# Substitutions in a minibinder against a bacterial N-acetyltransferase domain

The target was a bacterial N-acetyltransferase domain-containing protein, of which the sequence below may represent one domain. Its binding site was largely helical, with hydrophobic residues bordered by basic side chains and loops from both ends of the chain.

Target sequence: MSWGKEFVELSKSKHDRDSFDCGEQELNTFIKTQAAKHMQAGISRTMVLPSAHPLLNQKFAICAFYSVAPSSISRETLPAQLAKKLPRYPIPVFLLAQLAVHKEFHGSGLGKVSLIRALKYLWEVNHHMRAYAIVVDCLTDSAQAFYTKFGFEVLCEHNERIRMFLPMKTVEQLFNQ

Starting 63-residue minibinder: MSMEESAAMKKRFEREVKEVAKGKSELFKQAVVELAMDKFVETDSKEEAFKVVKRIVEEKRRQ

Predicted structure:
């Protein structure tokens, strides 16, 4: 099975959610039962990388997905040097709420591809509605190591997970022409 | 463009970026690869895509 060319919005009619397995039950459950409902409710947006060719049921497999949502953080969670320059009210951020790769593609580099595509998407969103940073909440030590490799830094613990952030200025430096 | 051509082209960009952006972060290197792939898809020209790699690396060297 090979992946298609671009991330597109999750569509229940086009994408086969039932065959997705990234090895993490919470993420498998999210794409199968919650992602479409959350989009309908206006809570988040879920982007999927479909397979290059349809399955026998005429739907495309999901090779990877990410979900994004607006959020905020307290400036107290930021390093003091950054926090001094910011207002006292909650700081707007983009939450990269989920990022998952199908087990079949583990070790293929699709995780880093998916991360870069998510960052580029949020860079595009940032042209219209500003956020200070992108945040992730890590389920596992493996997730934390992955985001650390790509320049995210630890902020705090959030709901028994390690919250990490990447400044939007860093993302702008990557993608501004 | 076929999936095999795209994968081969991406590996070529990865090799070039590893060489010309030695010492840069993993985030920077992977972002440049994806930008080169976008230019390649847009123009169907590997020459234009390699120009993107060189331009971005040169711009960051001066900063």
């Amino acid at each position: 099975m090979s992946w298609g060319k671009e991330f597109v919005e999750l569509s229940k009619s086009k994408h086969d959610r039932d065959s997705f397995d990234c090895g993490e039950q919470e993420l498998n459950t999210f794409i199968k039962t919650q992602a479409a409902k959350h989009m309908q409710a206006g809570i988040s947006r879920t982007m999927v990388l479909p397979s290059a060719h349809p399955l026998l049921n005429q739907k495309f497999a999901i090779c990877a997905f990410y979900s994004v949502a607006p959020s905020s953080i307290s400036r107290e969670t930021l390093p003091a040097q950054l926090a001094k320059k910011l207002p006292r009210y909650p700081i707007p951020v983009f939450l990269l709420a989920q990022l998952a790769v199908h087990k079949e593609f583990h070790g293929s580099g699709l995780g880093k591809v998916s991360l870069i595509r998510a960052l580029k998407y949020l860079w595009e969103v940032n042209h219209h509605m500003r956020a200070y940073a992108i945040v992730v909440d890590c389920l596992t030590d493996s997730a934390q190591a992955f985001y650390t490799k790509f320049g995210f830094e630890v902020l705090c613990e959030h709901n028994e997970r390690i919250r990490m952030f990447l400044p939007m200025k860093t993302v702008e430096q990557l993608f501004n022409q | 463009m076929s999936m095999e051509e795209s994968a081969a082209m991406k590996k070529r960009f990865e090799r070039e970026v590893k060489e010309v952006a030695k010492g840069k972060s993993e985030l920077f290197k992977q972002a440049v690869v994806e930008l080169a792939m976008d230019k390649f898809v847009e123009t169907d020209s590997k020459e234009e895509a390699f120009k993107v790699v060189k331009r971005i690396v040169e711009e960051k060297r001066r900063q």

All structures and binding effects described here were computed, and none was measured. Each step modified the current lead, the best design up to that point, and substitutions were carried forward only where stated.

## Helix 2 and the hydrophobic patch

Step 1 changed binder leucine 27 to isoleucine and leucine 35 to phenylalanine. Leu27 had rested against target Phe150, Leu166 and Leu174, and Leu35 against target Lys120 and Phe175. Introduced into the starting design, the pair produced a large loss in predicted binding. No reliable pose emerged, and the two effects could not be separated.

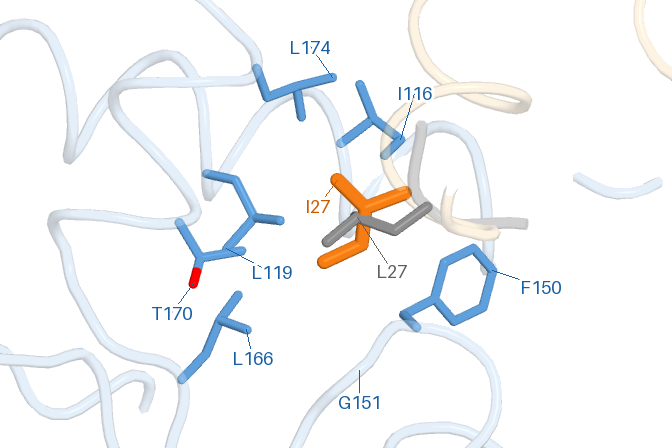
Leucine 27 (gray) to isoleucine (orange), with target residues in blue, including Phe150, Leu166 and Leu174. Here and below, any dashes link polar atoms that lie close in one sampled model; a bond that most other predictions lack is treated as absent in the text.

Step 2 changed glutamine 30, which lay against target Lys112 and Ile116, to valine. With valine swapped in, the design ended up a much weaker predicted binder. Val30 kept both contacts and added target Phe150, while binder Leu27 gained target Ile116 and Leu119. The contacts did not explain the loss, although valine's β-branched side chain may have suited the helix poorly.

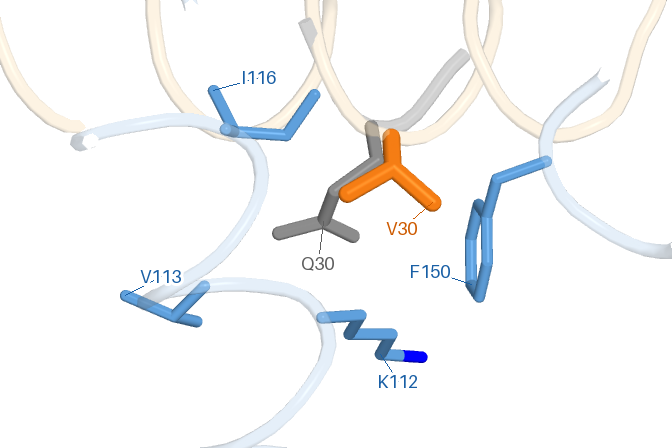
Glutamine 30 to valine, with target Lys112, Ile116 and Phe150.

Step 3 changed methionine 1, which grazed target Lys5, to arginine, and leucine 27, on the hydrophobic patch, to phenylalanine. In the calculations, the pair appeared to compromise binding severely. The binder could not be placed with confidence. The ring may have been too bulky, but neither substitution was tested alone.

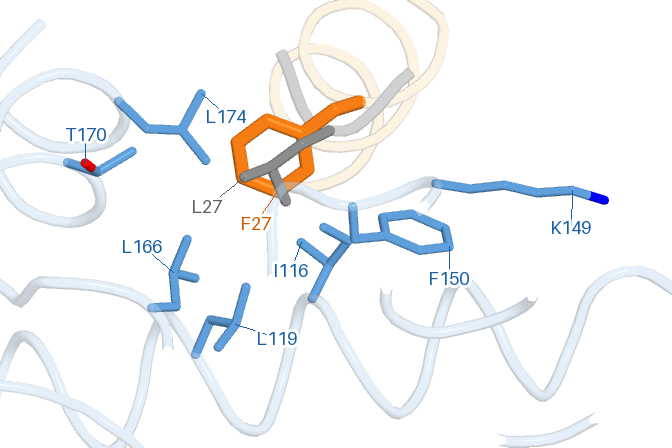
Leucine 27 to phenylalanine, with target Phe150, Leu166 and Leu174.

Step 4 changed leucine 27 to tyrosine and leucine 35 to methionine, replacing side chains that met target Phe150 and Phe175, respectively. Together they produced a large loss in modelled binding. The pose was again uncertain. A large ring with a hydroxyl might fit the nonpolar patch badly, though methionine could have contributed.

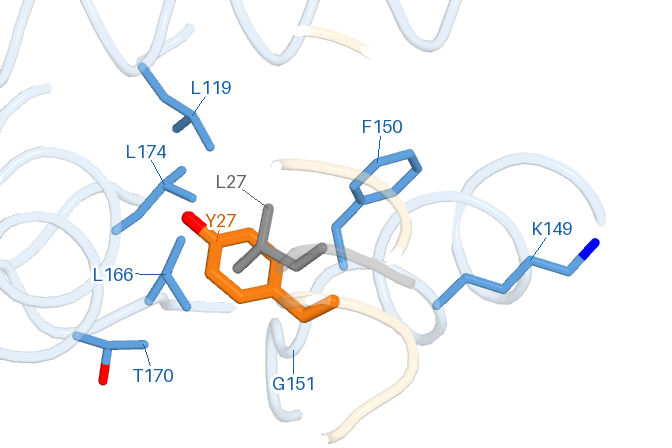
Leucine 27 to tyrosine, with target Phe150, Leu166 and Leu174.

Step 5 changed only leucine 27, the partner of target Phe150, Leu166 and Leu174, to valine. The swap left a far weaker predicted binder. No dependable pose was obtained. Valine is also hydrophobic, so leucine's reach and shape, or its greater preference for helices, probably mattered.

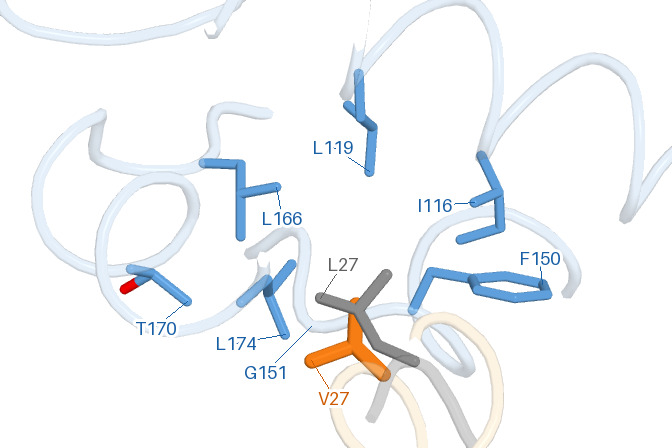
Leucine 27 to valine, with target Phe150, Leu166 and Leu174.

## Helix 3 and the target's C-terminus

Step 6 changed isoleucine 56, which had no persistent target contact, to arginine. In the model, this appeared to boost binding greatly, and the variant became the current lead. Arg56 hydrogen-bonded to the backbone of target Leu174 and Asn176. Its length probably gave it access to the end of the target helix, where exposed carbonyls can accept hydrogen bonds.

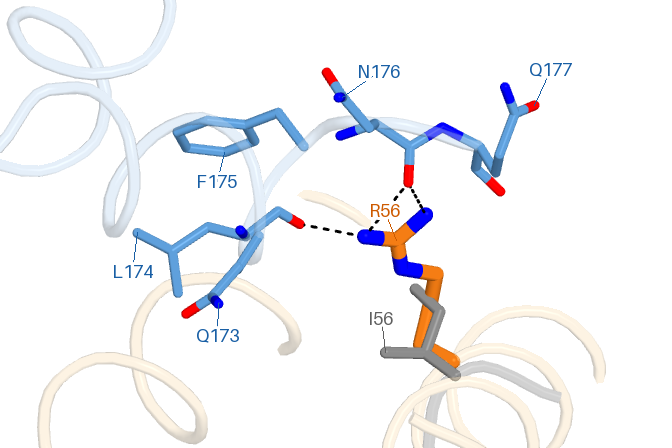
Isoleucine 56 to arginine, with target Gln173 through Gln177.

Step 7 changed arginine 56, the donor of those hydrogen bonds, to valine. Introduced into the current lead, valine produced a large loss in computed binding. Like isoleucine, it made no lasting target contact, suggesting that short, β-branched side chains could not span the gap.

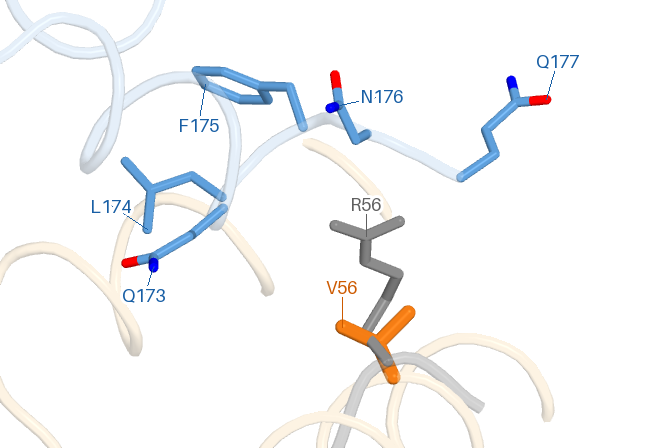
Arginine 56 to valine, with target Gln173 through Gln177.

## The target's basic helix and the interface margins

Step 8 changed glutamine 30, then touching target Lys112, Ile116 and Phe150, to glutamate. With this swap, the design ended up a weaker predicted binder. Glu30 kept those neighbors and formed a salt bridge to Lys112. However, binder Glu34 lost its contact with target Val113 and its backbone hydrogen bond to Arg117, and binder Asp38 lost its salt bridge to Arg117. Both gained salt bridges to target Lys120, but the rearrangement may have cost more than it returned.

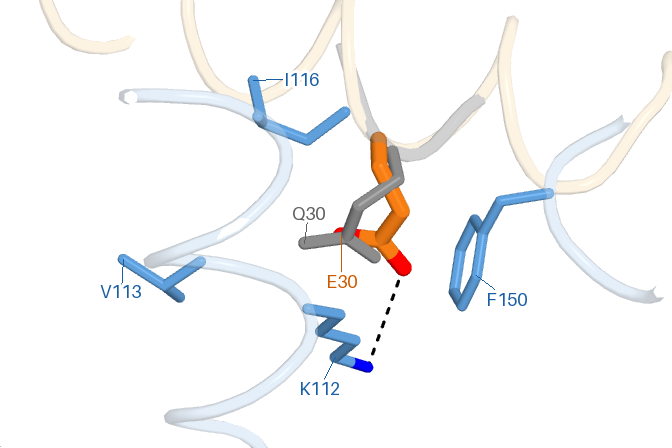
Glutamine 30 to glutamate, with target Lys112, Ile116 and Phe150.

Step 9 changed lysine 10, which only brushed target Trp3, to alanine. By prediction, this appeared to compromise binding severely. Ala10 had no stable target contact, and binder Glu34 and Asp38 lost the same interactions as in step 8, with Asp38 again pairing with target Lys120. The effect may therefore have been indirect.

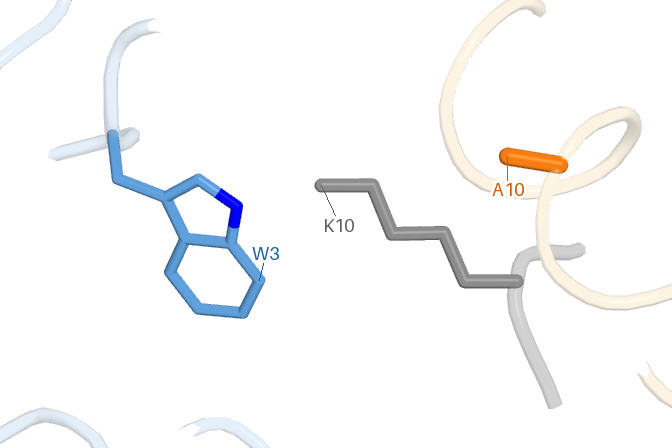
Lysine 10 to alanine, with target Trp3.

Step 10 changed glutamine 30 to methionine and glutamine 63 to threonine. The former had touched target Lys112, Ile116 and Phe150, and the latter had grazed target Gln173. The combination produced a large loss in expected binding. Met30 retained its neighbors, Thr63 made no lasting contact, and, among other shifts, binder Glu14 lost a salt bridge to target Lys112. Neither substitution could be blamed individually.

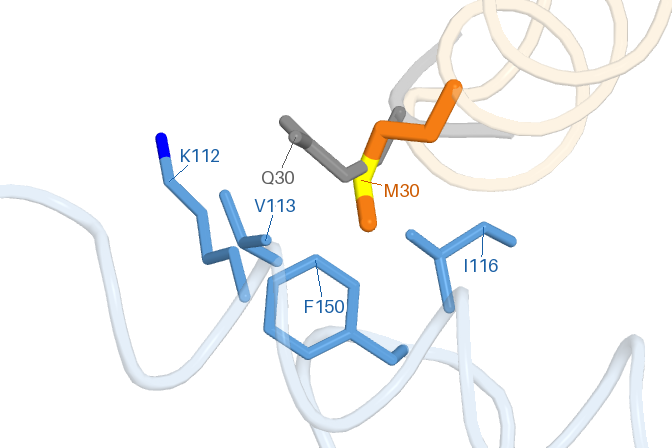
Glutamine 30 to methionine, with target Lys112, Ile116 and Phe150.

Step 11 changed arginine 56, hydrogen-bonded to target Leu174 and Asn176, to methionine. With methionine swapped in, the design was predicted to bind about as well as the current lead, which kept arginine. Met56 lightly touched target Leu174 and Gln177, and binder Arg55 gained a hydrogen bond to Gln177, possibly compensating. Across the residues tried here, a long, flexible side chain seemed more important than charge.

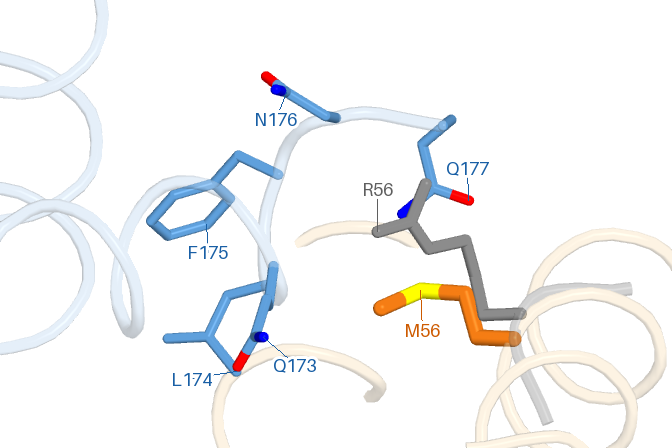
Arginine 56 to methionine, with target Gln173 through Gln177.

Step 12 changed lysine 10, in marginal contact with target Trp3, to arginine. In the calculations, this appeared to boost binding, and it was carried forward. Arg10 lay against target Val113, and binder Asp38 gained a salt bridge to target Lys120. That bridge had also appeared in poorer variants, so arginine's added reach was the likelier cause, apparently outweighing its proximity to the positive target Arg117.

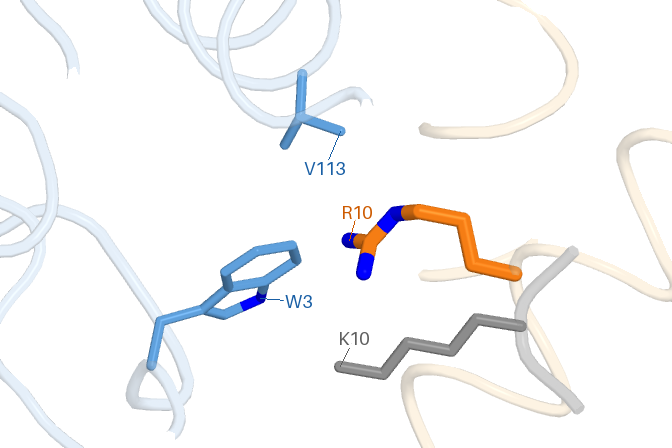
Lysine 10 to arginine, with target Trp3 and Val113 and the earlier binder superposed on the new pose.

## The start of helix 2

Step 13 changed glutamate 26, which rested on target Lys149 and Phe150, to glutamine. Introduced into the current lead, it produced essentially no net change in predicted binding and was not retained. Gln26 made the same contacts, suggesting that packing mattered more than charge here.

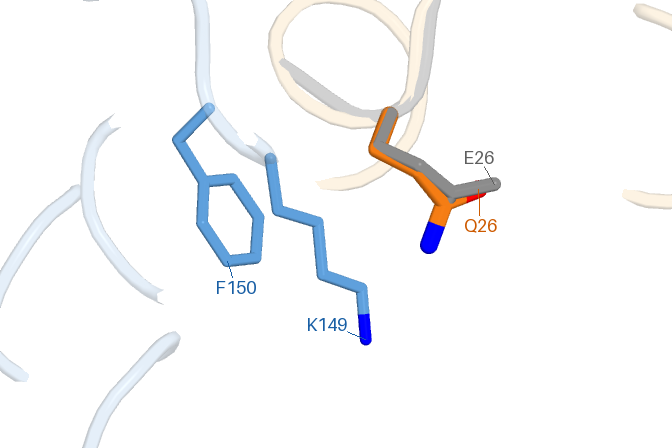
Glutamate 26 to glutamine, with target Lys149 and Phe150.

Step 14 changed phenylalanine 28, seated against target Leu174, to valine. The design ended up a weaker binder in the model. Val28 scarcely reached Leu174, so the smaller side chain probably buried less hydrophobic surface.

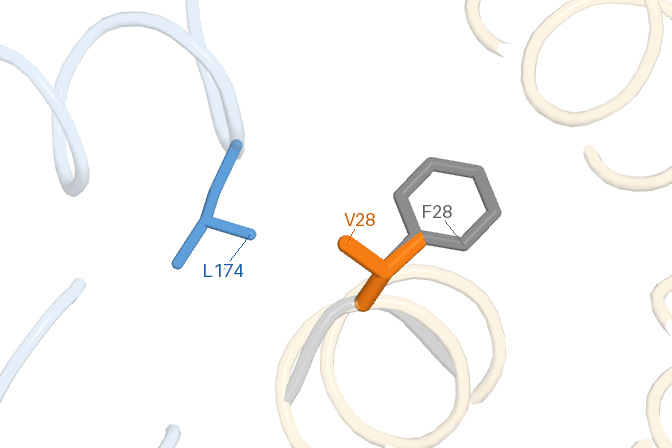
Phenylalanine 28 to valine, with target Leu174.

## Helix 1 and the target's N-terminus

Step 15 changed methionine 3 to proline and serine 6 to arginine. Met3 had contacted target Trp3, Gly4, Lys5 and Ala52, whereas Ser6 had no consistent partner. By computation, the pair appeared to boost binding, and both entered the current lead. Pro3 kept only Ala52, while Arg6 hydrogen-bonded to the backbone of target Trp3 and lay along Lys5. Arginine may have taken over the loop contacts, and proline is often tolerated at a helix start, but their contributions were not separated.

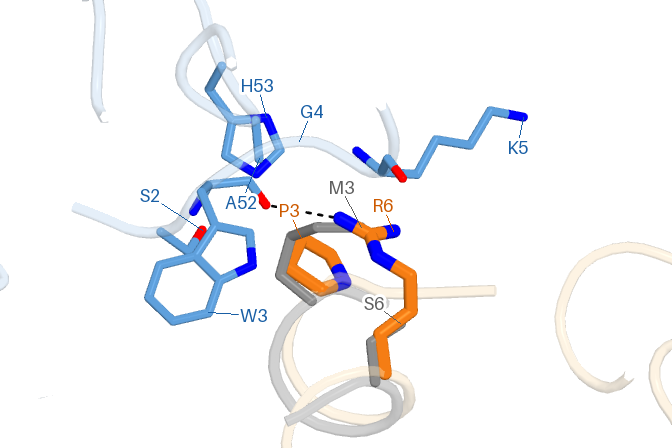
Methionine 3 to proline and serine 6 to arginine, with target Trp3, Lys5 and Ala52.

## The flanks of helix 2

Step 16 changed phenylalanine 28, on target Leu174, to leucine, and aspartate 38, salt-bridged to target Arg117 and Lys120, to alanine. Introduced together, they produced a loss in predicted binding. Leu28 still met Leu174, but Ala38 made no stable contact, and binder Glu34 lost its packing and backbone hydrogen bond with Arg117. Removal of the acid was a plausible cause, though it was not isolated.

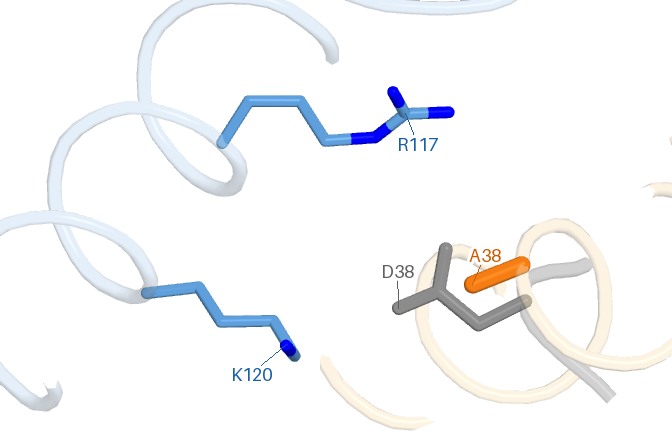
Aspartate 38 to alanine, with target Arg117 and Lys120.

## The whole interface

The best design came from step 15 and carried methionine 3 to proline, serine 6 to arginine, lysine 10 to arginine and isoleucine 56 to arginine. Its interface was modelled with confidence, and its predicted binding far exceeded that of the start.

Final sequence: MSPEERAAMRKRFEREVKEVAKGKSELFKQAVVELAMDKFVETDSKEEAFKVVKRRVEEKRRQ

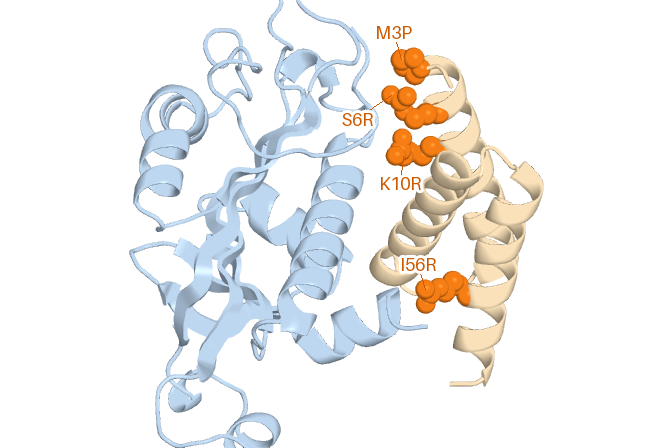
The final complex, with the target pale blue, the binder pale orange and side chains differing from the start as orange spheres.

The predictions favored a central helix presenting Leu27, Phe28, Ala31 and Leu35 to the target's hydrophobic patch, with acidic Glu34 and Asp38 facing its basic Arg117 and Lys120. Binder position 30 fared best as glutamine, while position 26 accepted glutamate or glutamine. At the margins, the predictions favored long side chains: arginine at 10, arginine or methionine at 56, and Arg6 together with Pro3.

They disfavored valine at 27, 28, 30 and 56, isoleucine at 56, alanine at 10 and glutamate at 30, as well as every paired substitution that replaced Leu27, Gln30 or Asp38. Overall, they favored preserving the fit of helix 2 while extending the reach of the helices beside it.